User: The target is a MerR-like DNA binding protein from Pedobacter.

Target sequence: MENELITIRDYCVNYAIDPSFIQALEESGLIVLTIIDGNKFLHFEQLMEMDRYVHFHYDLEINIEGIDAIMNLLQKVKHMQHEIEHLKTHIHIHEGH

Starting minibinder: SKELFYDLRGVLSMMKNKGIGDADLVDSLLSSVDIGIADDNFGQTEEFENLVESVVDLLEEFAQ

Folding the sequences together gives this model.
């Protein structure tokens, strides 16, 4: 594919998505759209992220608030996992830095 | 902190109610979360570390 952008209109038509759902995702900060000449676009690299939200909402019947809670929880738990791994290193013998 | 355990319980309970994920795993994780709510020292245990790792794996597979 030579084109790295798809219009939100085309995405919604192709996947039968209500544009108001996309607007809610944007307003909640769950996705950031590219604006060119007043039109909203999705980068190709954002498709996996968008497909995830669409799956949550249309297949699993999770509302925007629930999607936000899941994504924030994942971030918190991943941060905690990294802190645990850092604390388990036994090589904090010297702080002569 | 208890806030993380309450958040975990909320999301895991929703997953259980919707049938998302392996049911035995989700139930096991909910049991661990309940221990974390009841025991102020659970966050310093190997069981908590296992809970965190399992939750990350579960949510990343689900959120793929």

Advisor: All structures and binding effects described here are predicted rather than measured.

User: The first trial is Lys18Gly. The binder's Lys18 hydrogen-bonds to the backbone of target Glu61 and rests against target Ile62. What happens?

Advisor: The variant is expected to be a weaker binder, so the starting design remains the parent, the best so far. Its placement on the target is uncertain, so contacts cannot explain the loss.

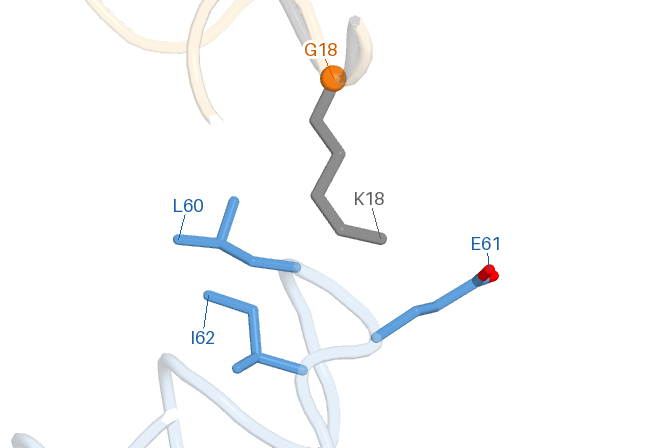
Lys18Gly is overlaid on the parent's pose, with the old side chain gray, the new residue orange and target Leu60, Glu61 and Ile62 blue. Dashes in these pictures mark polar contacts in a single prediction; only those that persist from model to model count as bonds in the text.

User: What about Lys18Asn, replacing the same lysine with a short amide?

Advisor: That brings a large predicted loss. Again there is no reliable binding geometry to supply a reason.

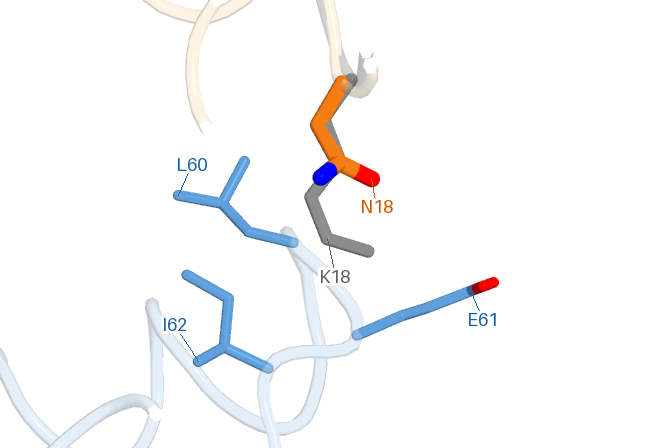
Lys18Asn is overlaid on the parent's pose beside target Leu60, Glu61 and Ile62.

User: Leu8, in the binder's first helix, contacts target Leu73. How does Leu8Met fare?

Advisor: It outperforms the parent in silico by a wide margin and is carried forward. Met8 meets the same leucine, so its flexible, unbranched side chain may simply fit that hydrophobic surface better.

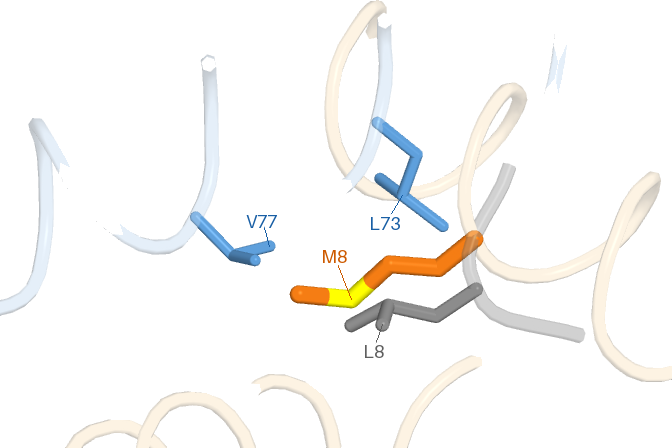
Leu8Met is shown with target Leu73 and Val77.

User: In this parent, Lys18 still reaches target Glu61 and Ile62. What does Lys18His do?

Advisor: It underperforms in silico. His18 keeps the backbone hydrogen bond but leans on Glu61 instead of Ile62, while binder Met14 picks up target Gly66. The rigid ring may sit awkwardly against this target loop.

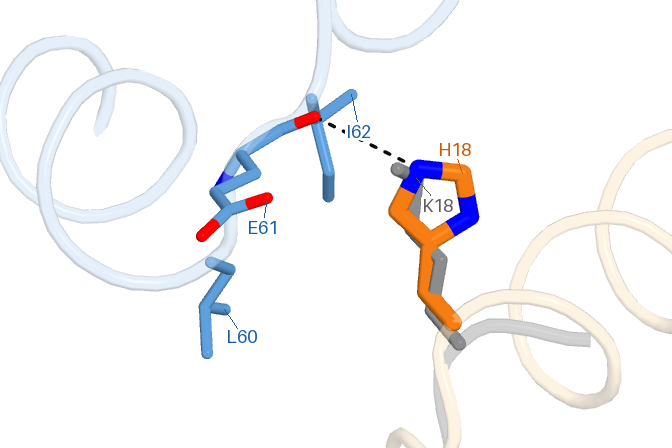
Lys18His appears beside target Leu60, Glu61 and Ile62.

User: And Lys18Trp, beside the same loop?

Advisor: It is expected to be a much weaker binder. The variant cannot be placed reliably, so crowding by the bulky indole is only a guess.

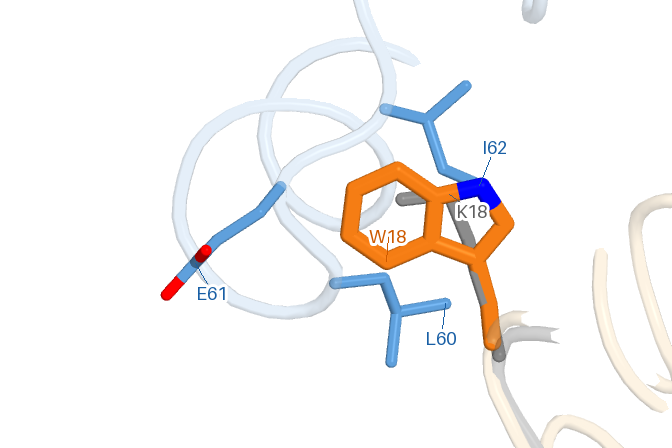
Lys18Trp is drawn with target Leu60, Glu61 and Ile62.

User: Phe62, in the binder's third helix, only grazes target Phe56. What comes of Phe62Val?

Advisor: A predicted gain makes this the new parent, with Met8 retained. Val62 hydrogen-bonds through its backbone to target His55. Binder Ala63 gains contact with target Phe56 but loses its backbone hydrogen bond to target Arg52. A smaller side chain probably lets the helix end settle more comfortably.

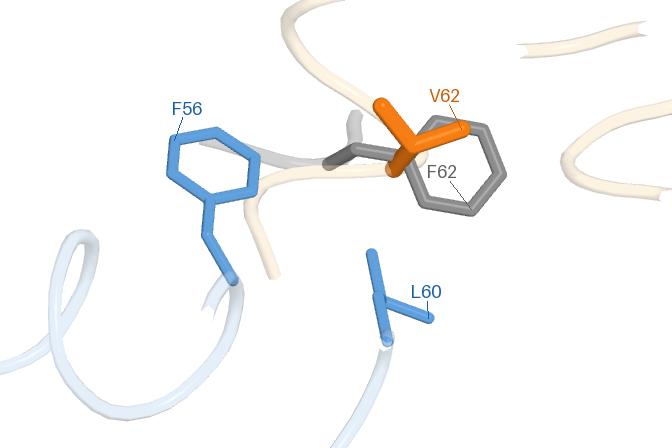
Phe62Val is shown with target Phe56 and Leu60.

User: What does Lys18Gly do on this parent, where the lysine still meets target Glu61 and Ile62?

Advisor: This time the prediction is about level, and the parent stays. Gly18 makes no lasting target contact. The lysine's contacts seem dispensable here, perhaps because Val62 improves the fit elsewhere.

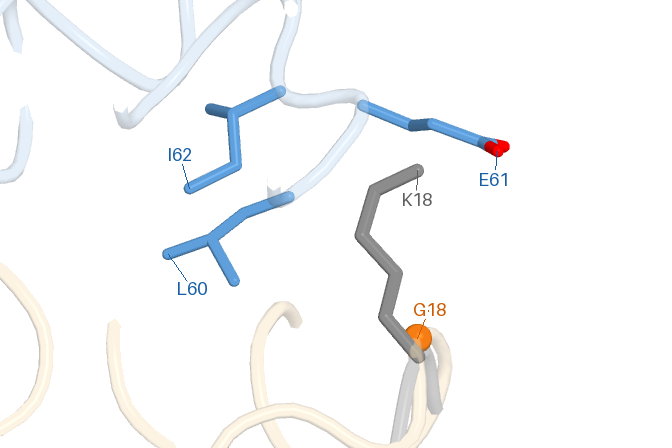
Lys18Gly appears with target Leu60, Glu61 and Ile62.

User: Glu53Lys reverses a charge in the third helix, where the glutamate brushes target Gln81. Does it matter?

Advisor: Predicted binding is essentially unchanged. Lys53 also just skims Gln81, suggesting that neither charge contributes much.

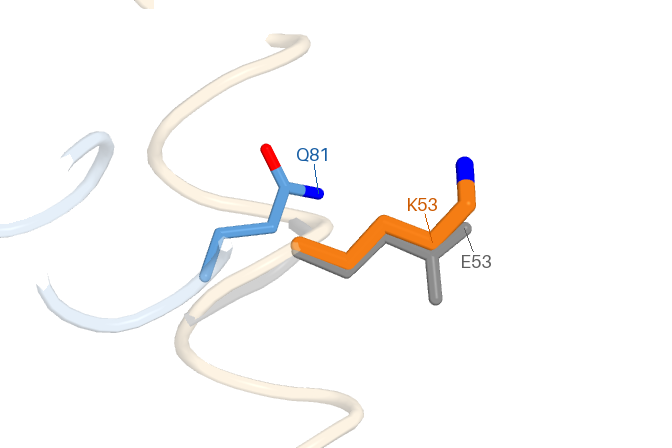
Glu53Lys is drawn beside target Gln81.

User: Val56, on the same helix, lies against target Val77 and Lys78. What about Val56Gly?

Advisor: It roughly ties the parent in silico. Gly56 has only faint contact with target Leu74, Val77 and Gln81, and binder Val52 and Val55 lose Val77. Binder Glu60 may compensate, gaining a salt bridge to target Arg52 and contact with Leu74.

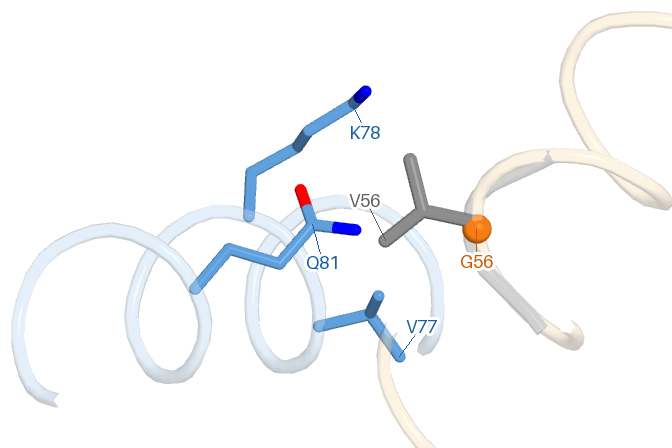
Val56Gly is shown with target Val77, Lys78 and Gln81.

User: How about Val62His, at the residue whose backbone bonds to target His55?

Advisor: The mutation gives a predicted loss. His62 lacks that hydrogen bond and only grazes target His55, Phe56 and Leu60. Together with phenylalanine, this suggests that rings fit here less well than compact valine.

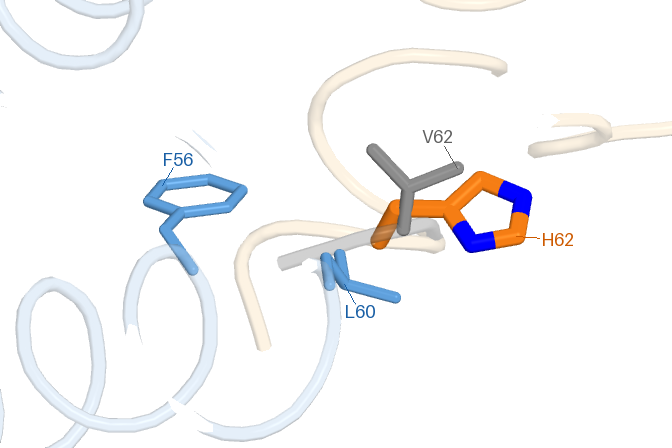
Val62His appears with target Phe56 and Leu60.

User: Glu3, in the first helix, forms a salt bridge with target Lys76. What does Glu3His do?

Advisor: No real change in binding is expected. His3 has no persistent target contact, but binder Asp7 also pairs with Lys76 and may be enough.

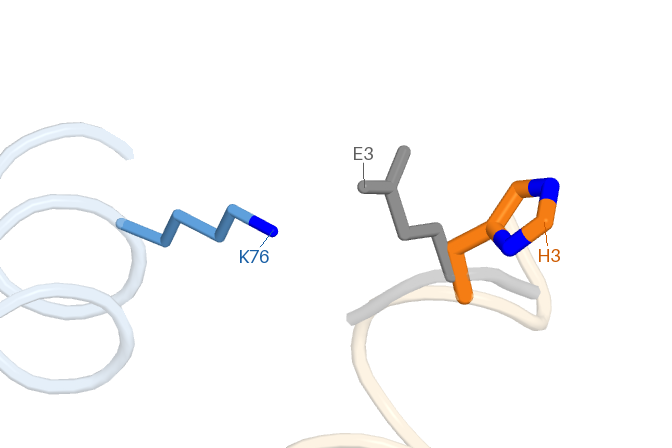
Glu3His is drawn beside target Lys76.

User: And Val56Ala, trimming the valine that meets target Val77 and Lys78?

Advisor: It comes out about even in silico. Ala56 keeps Val77, though binder Val55 loses it, and binder Leu4 and Glu60 gain target Lys76 and Leu74, respectively. As with glycine, other contacts seem to make up for the smaller residue.

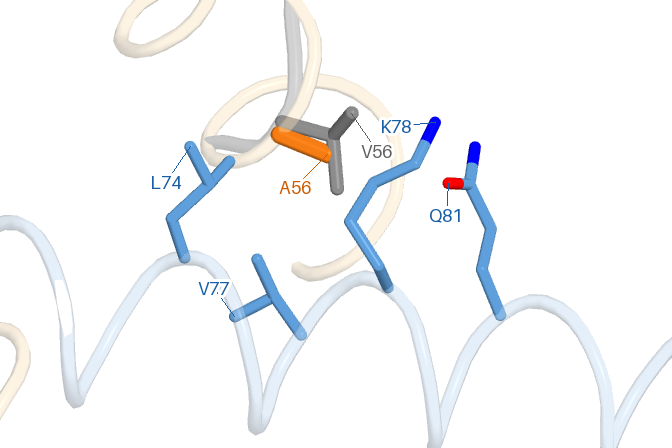
Val56Ala is shown with target Leu74, Val77, Lys78 and Gln81.

User: Val52, in the third helix, touches target Val77, Met80, Gln81 and Ile84. What happens with Val52Tyr?

Advisor: Predicted binding stays similar. Tyr52 retains all but Gln81. Binder Phe48 loses Met80 and Val55 loses Val77, while binder Leu4, Val56 and Glu60 reach target Lys76, Leu74 and Arg52, respectively. These exchanges may cancel out.

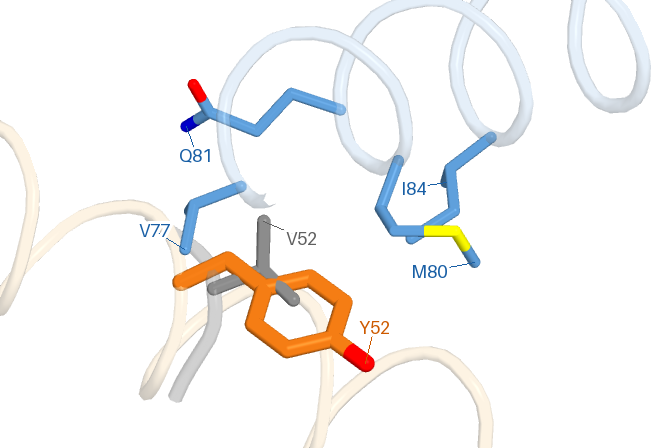
Val52Tyr appears among target Val77, Met80, Gln81 and Ile84.

User: Asp7Glu lengthens a first-helix acid paired with target Lys76. What is the result?

Advisor: Neither a gain nor a loss is predicted. Glu7 keeps the salt bridge and also lies along the lysine, so either length apparently serves.

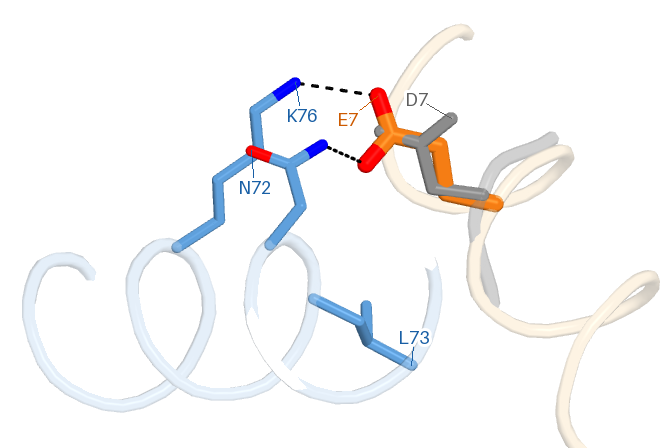
Asp7Glu is drawn with target Asn72, Leu73 and Lys76.

User: What about Lys18Ser, at the contact with target Glu61 and Ile62?

Advisor: It is expected to bind about as well as the parent. Ser18 holds no stable contact, and binder Met14 loses Ile62. Like glycine, it suggests that this parent tolerates a small residue here.

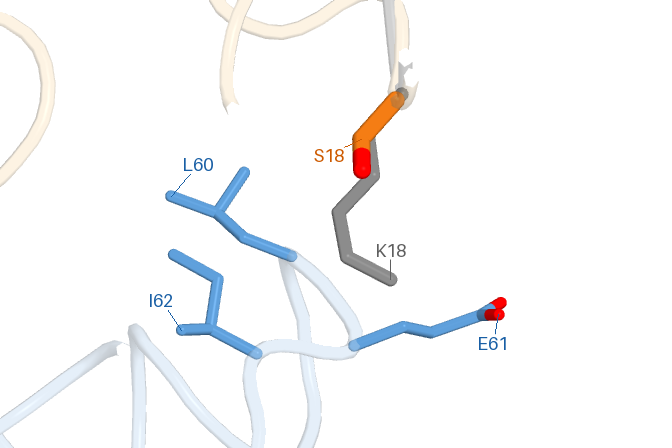
Lys18Ser is shown beside target Leu60, Glu61 and Ile62.

User: Gln64, at the binder's tail, lightly touches target His55. How does Gln64Tyr fare?

Advisor: It underperforms the parent in silico. Tyr64 rests against target Arg52, a new contact that does not explain the loss.

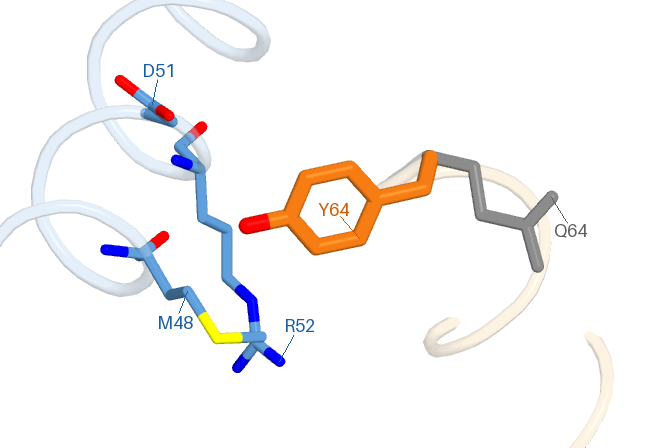
Gln64Tyr appears with target Met48, Asp51 and Arg52.

User: Phe48, in the third helix, sits against target Met80. What does Phe48Asp do?

Advisor: A weaker binder is expected. Asp48 has no sustained target contact, binder Glu49 loses target Ile84 and its salt bridge to target Lys88, and binder Val52 loses Met80. Binder Leu4 gains target Leu73, Val77 and Met80, apparently not enough. A short, charged side chain probably suits this hydrophobic patch poorly.

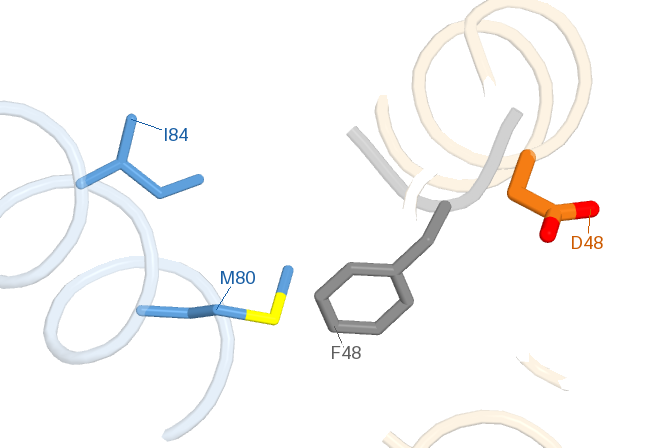
Phe48Asp is drawn with target Met80 and Ile84.

User: Val11, in the first helix, meets target Ala69, Ile70 and Leu73. What about Val11Leu?

Advisor: The predicted loss is large. Leu11 keeps Ile70 and Leu73 but not Ala69. Binder Met14 loses target Ile62 and Ile70, although binder Met8 gains target Val77. The longer side chain may prop this part of the helix away from the target.

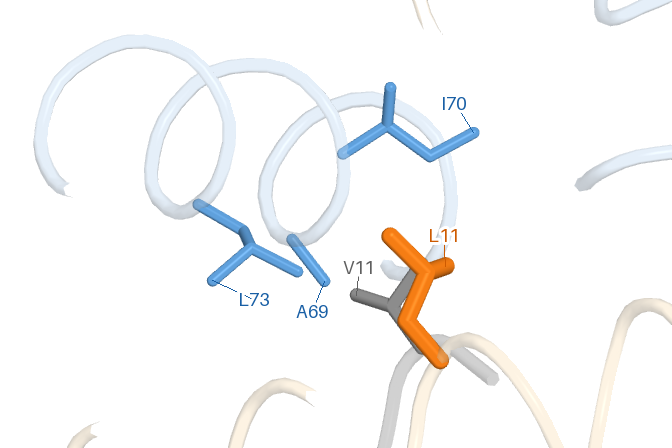
Val11Leu is shown with target Ala69, Ile70 and Leu73.

User: Which design is best overall?

Advisor: The parent carrying Leu8Met and Phe62Val. It far outperforms the start in silico, and its interface is predicted with confidence.

Final sequence: SKELFYDMRGVLSMMKNKGIGDADLVDSLLSSVDIGIADDNFGQTEEFENLVESVVDLLEEVAQ

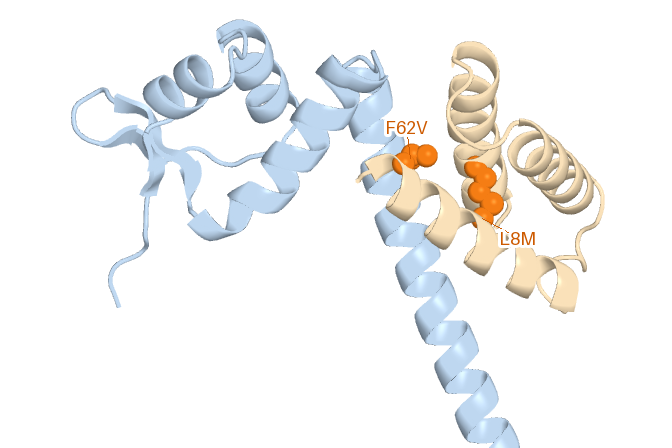
The final complex has the target in pale blue and the binder in pale orange, with the Leu8Met and Phe62Val side chains as orange spheres.

User: What does this target want from a binder?

Advisor: The predictions favor well-fitted hydrophobic side chains along the target helix from Ala69 to Ile84. On the binder, that means flexible methionine at 8, valine rather than leucine at 11, and phenylalanine rather than aspartate at 48. Near target His55 and Phe56, they favor compact valine at 62. Binder Met14, Ile20, Val55 and Leu59 add modelled hydrophobic contacts, though no trial changes them.

Binder acids at 3, 7, 49 and 60 pair with target lysines, although Glu3 appears dispensable. Positions 52, 53 and 56 tolerate the mutations tried without a predicted gain. Lysine is the safest choice at 18, with glycine and serine matching it in the final background. The predictions argue against asparagine, histidine or tryptophan at 18, each tried on an earlier parent, and against aromatic rings at 62 and tyrosine at 64.